User: An arginine stands out on a strand of my target, the UPF0102 protein SAMN03159496_01167 from Hyphomicrobiales, beside a largely hydrophobic helix.

The target sequence is: MTASGSMPEGRQQKRRRAERRGHLSEYWAALYLLMKGYRILALRYRTRLGEVDIVARKKALVVFVEVKARAREGDAIDAVGFGTQRRIKAASEIWISRRRDAHLLSFRYDIIAMLPRRLPRHFPDAF

The starting minibinder is: DSEEEQNFLKLILKLLYRIRILREEEKSSDSDEEVEERYKELREILLHAMYQLFEGKDGMTYEEFIKLIRQ

A model of the two together, with the target as the first chain:
């Protein structure tokens, strides 16, 4: 299989549309958190050790959120997510290390599962 | 469906742009109360906009919508 990225333009447009759809879930989850009273501190926080989909804050609580684009049972998410949990925690530790006020904050790791045309499901303290 | 998705995407992008502006203003603000007040204003705008988009569930009041968002 040879994947050529030079042309055609239709393929680039399809890729851009797929990328926008992939990001819509994270954007919607961030707006959902905002509606629940959180401030959004970062979207798609990336480090060389890992990444966090959303970093949000409500009062002194900072949550690191993994967004699941399709609904899954919680047990299946936990079983599949060990490596992902490690990467999230690694990235979160870098984020925390850059905060001067970290000693005043509490931290939690949440999952938000997106459902088609329904409100997301929020799983606080999921790992 | 496609047209609704495009309108919903535009709303999401507009609101995310406003959040980005708030984060930039946050760096220039000395007061957490000023930041919180601006987030409160944005949140109210978002809640009303989302209620208007989803009031297609006939009979839902704004209070019922807020309750659904919270839980």
């Amino acid at each position: 299989m040879t994947a050529s990225g030079s042309m055609p333009e239709g393929r680039q447009q399809k890729r851009r549309r797929a990328e926008r759809r992939g990001h819509l879930s994270e954007y919607w989850a961030a707006l959902y958190l905002l509606m629940k009273g959180y401030r959004i501190l970062a979207l798609r926080y990336r480090t060389r050790l890992g990444e966090v989909d959303i970093v949000a804050r409500k009062k002194a609580l900072v949550v690191f959120v993994e967004v699941k684009a399709r609904a899954r049972e919680g047990d299946a998410i936990d079983a599949v997510g060990f490596g992902t949990q490690r990467r999230i925690k690694a990235a979160s530790e870098i984020w925390i290390s850059r905060r001067r006020d970290a000693h005043l904050l509490s931290f939690r790791y949440d999952i938000i599962a997106m459902l088609p045309r329904r409100l997301p499901r929020h799983f606080p303290d999921a790992f | 469906d496609s047209e609704e998705e495009q309108n919903f995407l535009k709303l999401i992008l507009k609101l995310l742009y406003r959040i980005r502006i708030l984060r930039e203003e946050e760096k220039s603000s000395d007061s957490d109360e000023e930041v919180e007040e601006r987030y409160k204003e944005l949140r109210e705008i978002l809640l009303h906009a989302m209620y208007q988009l989803f009031e297609g569930k006939d009979g839902m009041t704004y209070e019922e919508f807020i309750k659904l968002i919270r839980q």

How do they meet?

Reply: All structures and binding effects here are computed predictions, and none has been measured. The arginine, target R39, forms salt bridges with binder E26, D32 and E36. The binder's first two helices cover target L24, Y27, W28, L31, L34 and M35, while its third reaches target L119 in a loop. Each variant is compared with the reference, meaning the best design so far.

User: What does G56K do to the starting design?

Reply: It is predicted to stabilize the complex greatly, and this variant becomes the reference. Neither residue at this second-helix position holds a contact with the target. Elsewhere, binder I19 and Y39 gain contacts with target I40, and binder D32 gains a backbone hydrogen bond with target R39. Replacing a flexible glycine may steady the helix, though that is an inference.

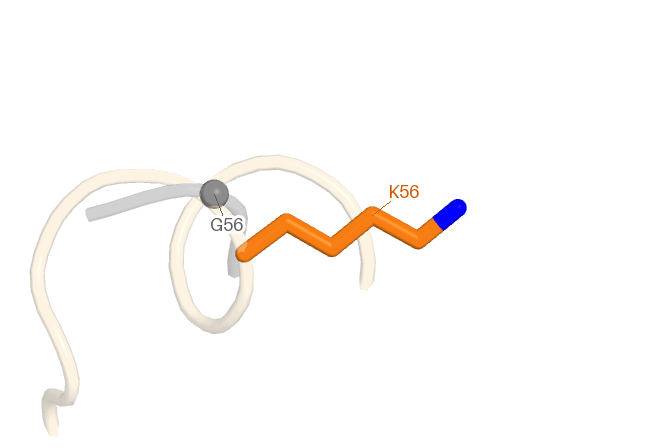
G56K is shown with the old residue gray and the new orange; target residues, blue in close-ups, are too distant to appear. Here and below, any dashes link polar atoms that lie close in one sampled model; the text follows the consensus of the predictions, so the two can differ.

User: What about L47Y, also in the second helix?

Reply: The calculation disfavors it, so L47 stays. Tyrosine keeps leucine's packing against target M35 and adds a hydrogen bond to its backbone. However, binder R70 loses its own bond to that backbone, and binder Y39 loses its bond to target I40. Those losses may outweigh the gains, which include new packing by binder F54 and F65.

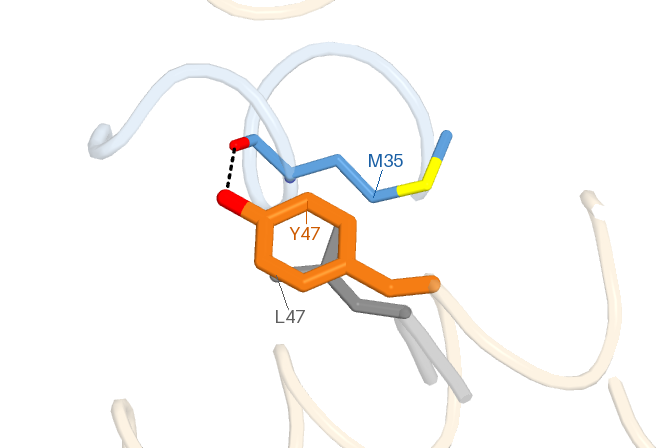
L47Y is shown beside target M35.

User: How does L16I fare in the first helix?

Reply: It is predicted to destabilize the complex and is not kept. Leucine rests against target Y27 and L31, and isoleucine touches both while also reaching target L43. Binder R20 even gains a hydrogen bond to target Y27, so the contacts do not explain this result.

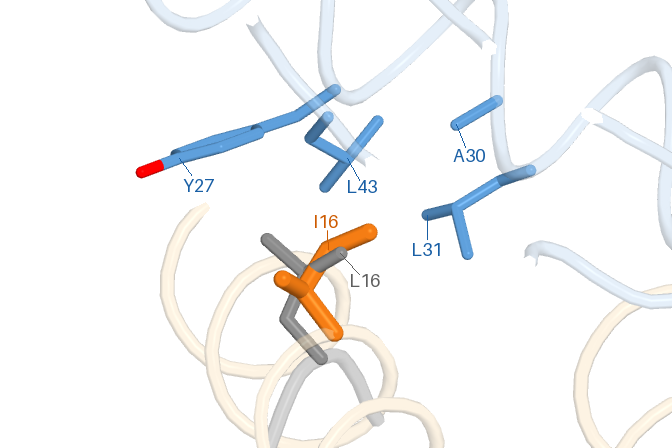
L16I is shown with target Y27, A30, L31 and L43.

User: And M50F together with L68Y?

Reply: The pair is disfavored by the calculation, and the reference stands. In the second helix, phenylalanine keeps methionine's contacts with target W28 and M35 and adds target L119, which binder position 68 touches as either leucine or tyrosine. Binder D32 and R70 lose backbone hydrogen bonds, a possible cost that cannot be assigned to either change alone.

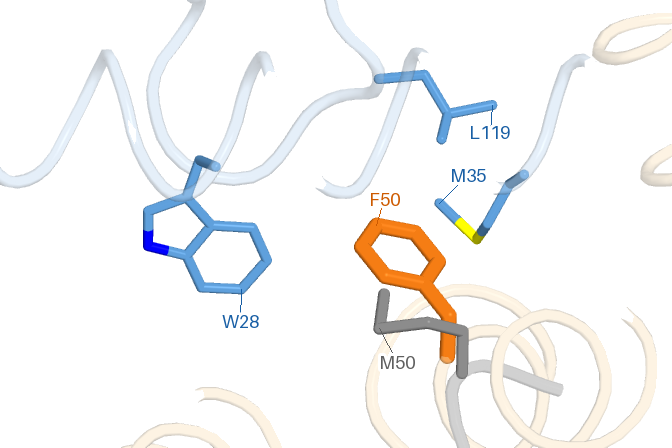
M50F appears with target W28, M35 and L119.

User: What happens with R43I?

Reply: It is predicted to destabilize the complex severely, so the arginine stays. From the second helix, binder R43 hydrogen-bonds to the backbone of target L34, G37 and Y38, where the target helix ends. Isoleucine's side chain is shorter and cannot donate hydrogen bonds, so it probably removes an anchor. The variant cannot be placed reliably on the target.

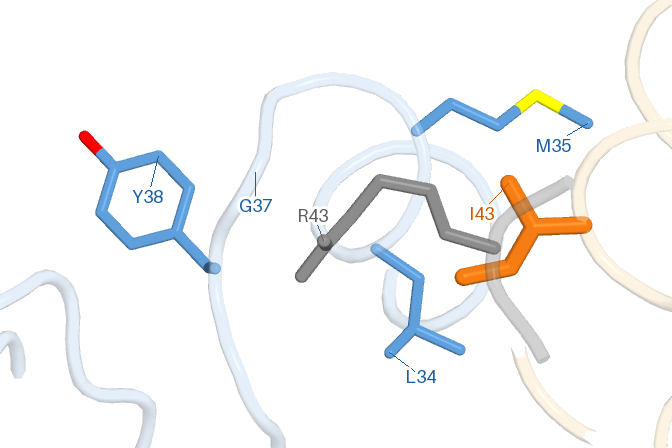
R43I is shown with target L34, M35, G37 and Y38.

User: What about L15G with K40E?

Reply: This variant is favored by the calculation, and both changes enter the reference. Binder position 15 only grazes target L31 before and after, and position 40 has no lasting contact. Elsewhere, binder I69 gains packing against target Y32 and a backbone hydrogen bond with target K36, while binder R23, Y39 and R43 give up some contacts. These shifts offer no clear explanation.

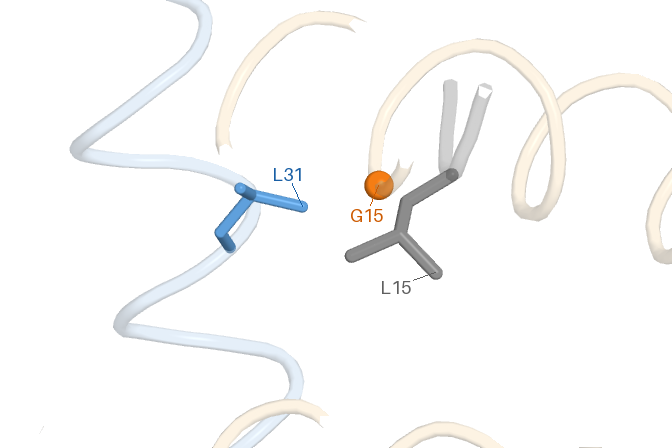
L15G is shown near target L31.

User: How do E5A and F8W fare together?

Reply: They are predicted to destabilize the complex, and neither is kept. Near the start of the first helix, alanine loses glutamate's faint contact with target R21, while tryptophan lies against target W28 just as phenylalanine does. Lost charge attraction or an oversized ring could be responsible, but the contacts do not settle it.

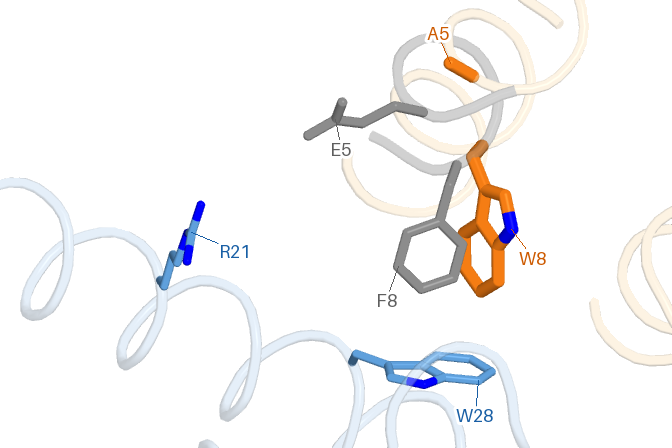
F8W and E5A appear with target R21 and W28.

User: And F8V with L16G?

Reply: The calculation disfavors them, leaving the reference unchanged. Valine still meets target W28, but glycine loses leucine's packing against target Y27 and merely brushes target L31. Both changes shrink hydrophobic side chains and suit a helix less well, so either could contribute.

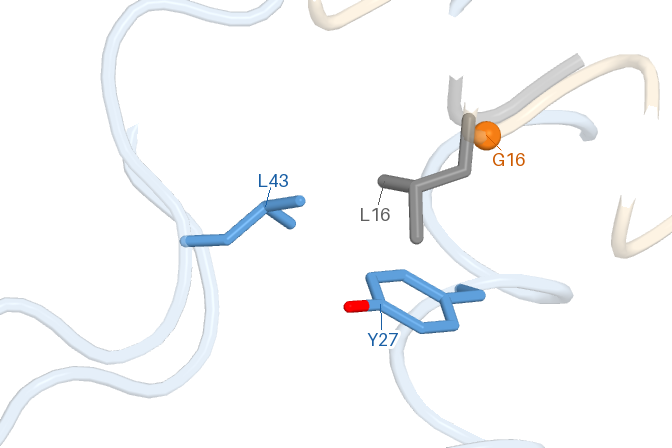
L16G is shown with target Y27 and L43.

User: What does R23M do?

Reply: It is predicted to stabilize the complex and is carried forward. This first-helix arginine hydrogen-bonds to the backbone of target L41, whereas methionine nestles against target I40. That stretch of strand carries nonpolar side chains, so a flexible, uncharged partner plausibly suits it better, even at the price of a hydrogen bond.

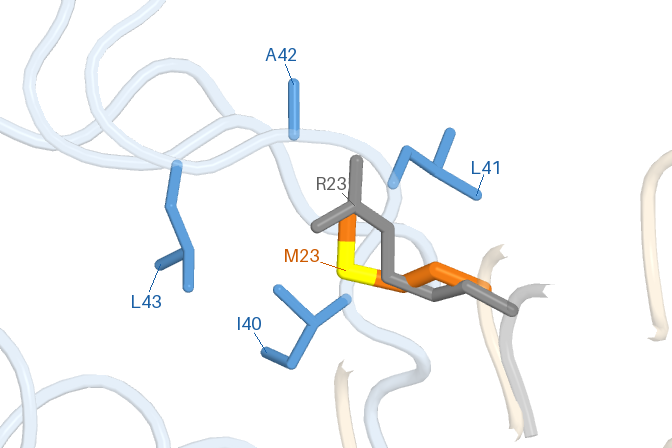
R23M is shown beside target I40, L41, A42 and L43.

User: What about F8Y with I19E?

Reply: The calculation strongly disfavors the pair, and it is dropped. In the reference, binder F8 meets target W28, and binder I19 sits among target L31, L34 and I40. Neither replacement holds a contact, and the binder shifts on the target. A charge facing that hydrophobic patch is a likely problem, although its effect is not separated from that of F8Y.

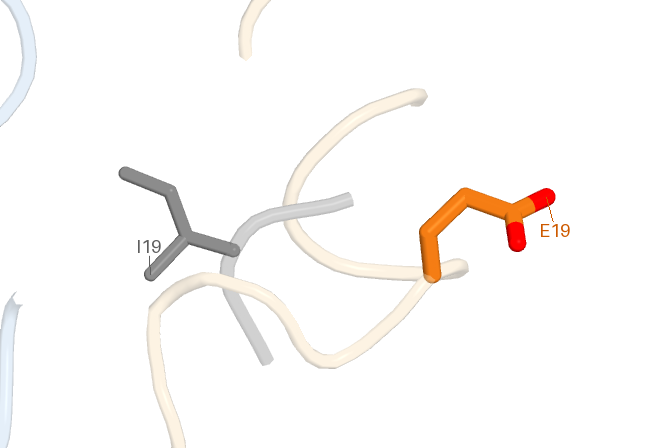
I19E is shown with the old binder laid onto the new pose and no target residue near enough to draw.

User: How does D32W with R43E turn out?

Reply: It is predicted to destabilize the complex greatly, so the reference stays. No trustworthy bound arrangement emerges. Tryptophan cannot reproduce the salt bridge from binder D32 to target R39, and glutamate cannot donate the hydrogen bonds that binder R43 makes to the target backbone. This fits the R43I result, but either change may contribute.

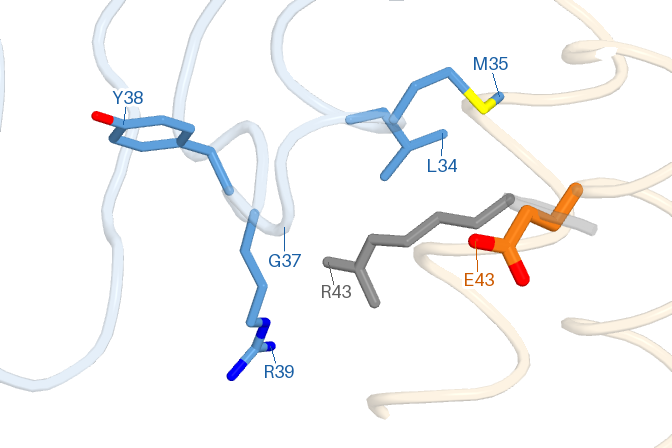
R43E appears with target L34, M35, G37, Y38 and R39.

User: And L16I with M50F?

Reply: Together they are favored by the calculation and become part of the reference. Binder position 16 extends from target Y27 to L31 and L43, while position 50 keeps target W28 and M35 and adds L31. Binder L13 and F54 also gain packing. Fuller coverage of the hydrophobic face may help, yet each change also appears in a disfavored variant. Their value seems to depend on each other or on the surrounding sequence, which now includes L15G, K40E and R23M and lacks L68Y.

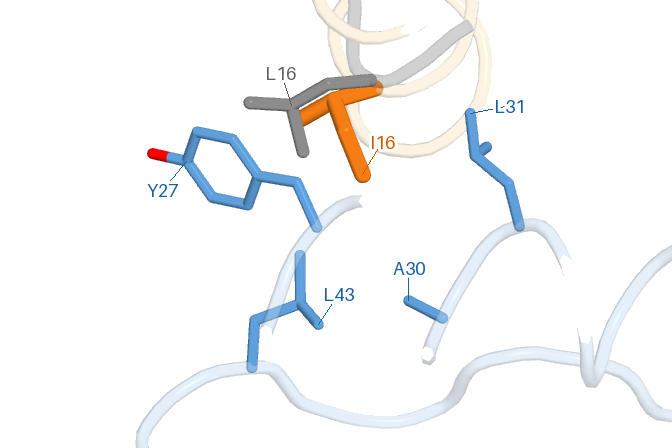
L16I is shown among target Y27, A30, L31 and L43.

User: What happens with M23F and L46M?

Reply: Predicted stability is about the same, so neither is adopted. Phenylalanine keeps target I40 and trades target A42 for L41, while methionine at binder position 46 adds target L34 to M35. Meanwhile, binder I19 loses some packing and binder E26 loses its salt bridge to target R39. Gains and losses may cancel.

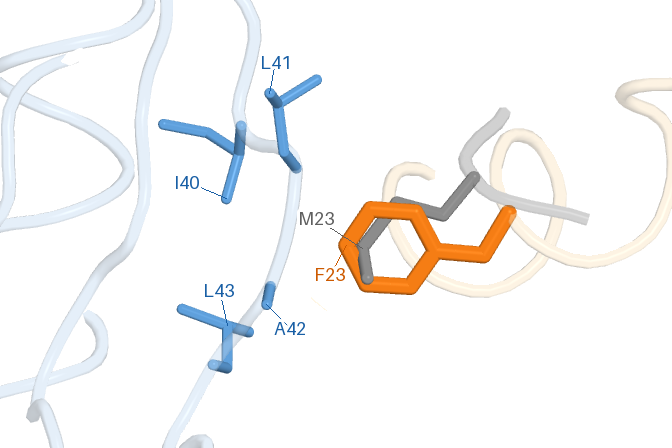
M23F appears beside target I40, L41, A42 and L43.

User: What about L9K with Y39I?

Reply: This variant is heavily disfavored by the calculation and is set aside. In the reference, binder L9 touches target L24, while binder Y39 lies against target L34 and R39 and hydrogen-bonds to the backbone of target I40. Lysine brings charge to a nonpolar contact, and isoleucine lacks tyrosine's reach and hydroxyl. Either could matter, and the variant's placement is too uncertain to read new contacts from.

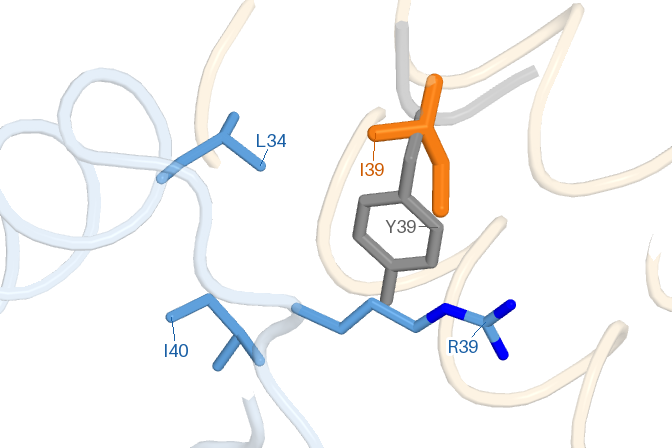
Y39I is shown with target L34, R39 and I40, with the variant laid onto the earlier design's pose.

User: How do I19L and E36D fare?

Reply: The calculation has no real preference, and the reference remains. Leucine retains target L34 and I40 but loses L31. The shorter aspartate stops packing against target R39 yet keeps the salt bridge. Preserving hydrophobic character at one position and negative charge at the other probably explains the tolerance.

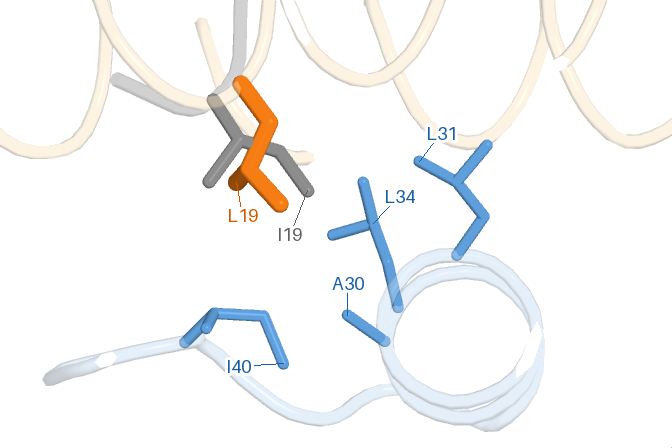
I19L is shown with target A30, L31, L34 and I40.

User: And R20K with Q52K?

Reply: They are predicted to leave the complex about as stable as before and are not carried forward. Binder position 20 only skims target Y27 and L43 with either side chain, and position 52 makes no persistent contact. Binder I16 loses touch with target L43, apparently at little cost.

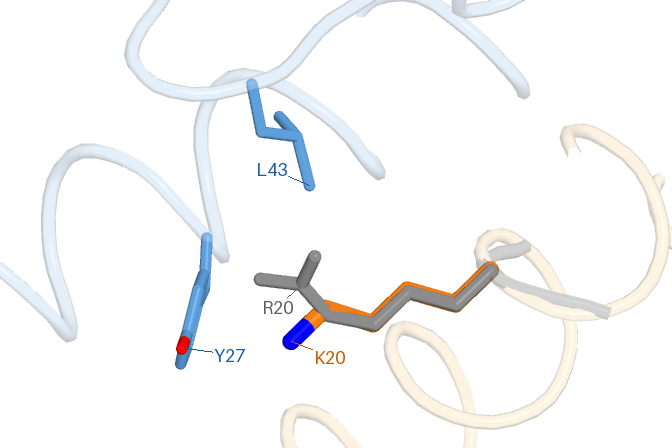
R20K appears near target Y27 and L43.

User: What do L47Y and F50N do together?

Reply: They are predicted to destabilize the complex, so neither is kept. Tyrosine again adds a hydrogen bond to the backbone of target M35. Asparagine hardly reaches target W28 and M35 and loses L31, all of which phenylalanine covers, and binder I12 and F54 also lose target W28. A small polar residue probably suits this patch poorly, but L47Y is also disfavored on its own.

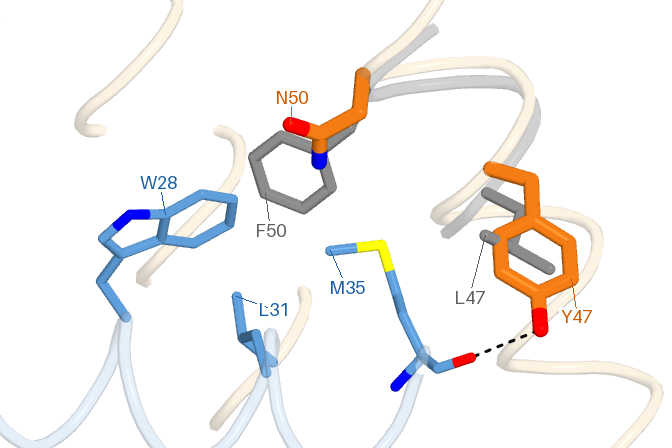
F50N and L47Y are shown with target W28, L31 and M35.

User: Which design comes out best overall?

Reply: The design carrying L15G, L16I, R23M, K40E, M50F and G56K is strongly favored over the start, and its interface is predicted with confidence.

Its sequence is: DSEEEQNFLKLILKGIYRIRILMEEEKSSDSDEEVEERYEELREILLHAFYQLFEKKDGMTYEEFIKLIRQ

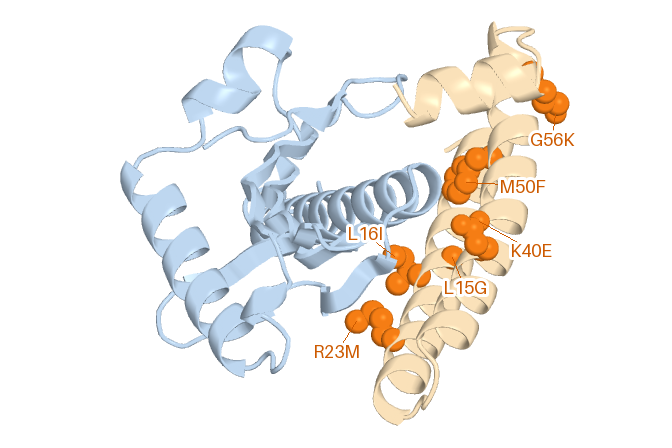
The whole final complex shows the target in pale blue and the binder in pale orange, with side chains that differ from the start as orange spheres.

User: What does this target want from a binder?

Reply: The predictions favor broad hydrophobic cover of the target helix. Binder F8, F50 and F54 surround target W28, while aliphatic side chains at binder positions 9, 12, 13, 16, 19, 42, 46 and 47 cover target L24, Y27, L31, L34 and M35. Methionine is favored over arginine at binder position 23, beside target I40, and binder L68 and I69 meet target L119.

At the edge of this patch, the favored designs keep binder R43 and Y39 for hydrogen bonds to the target backbone, and acidic residues at binder positions 26, 32 and 36 around target R39. Positions off the interface deserve attention too, as G56K shows.

The predictions argue most directly against replacing binder R43, and also against tyrosine at position 47. Paired changes suggest, less certainly, keeping binder F8 and avoiding charge at positions 9 and 19, glycine at 16 and a small polar side chain at 50.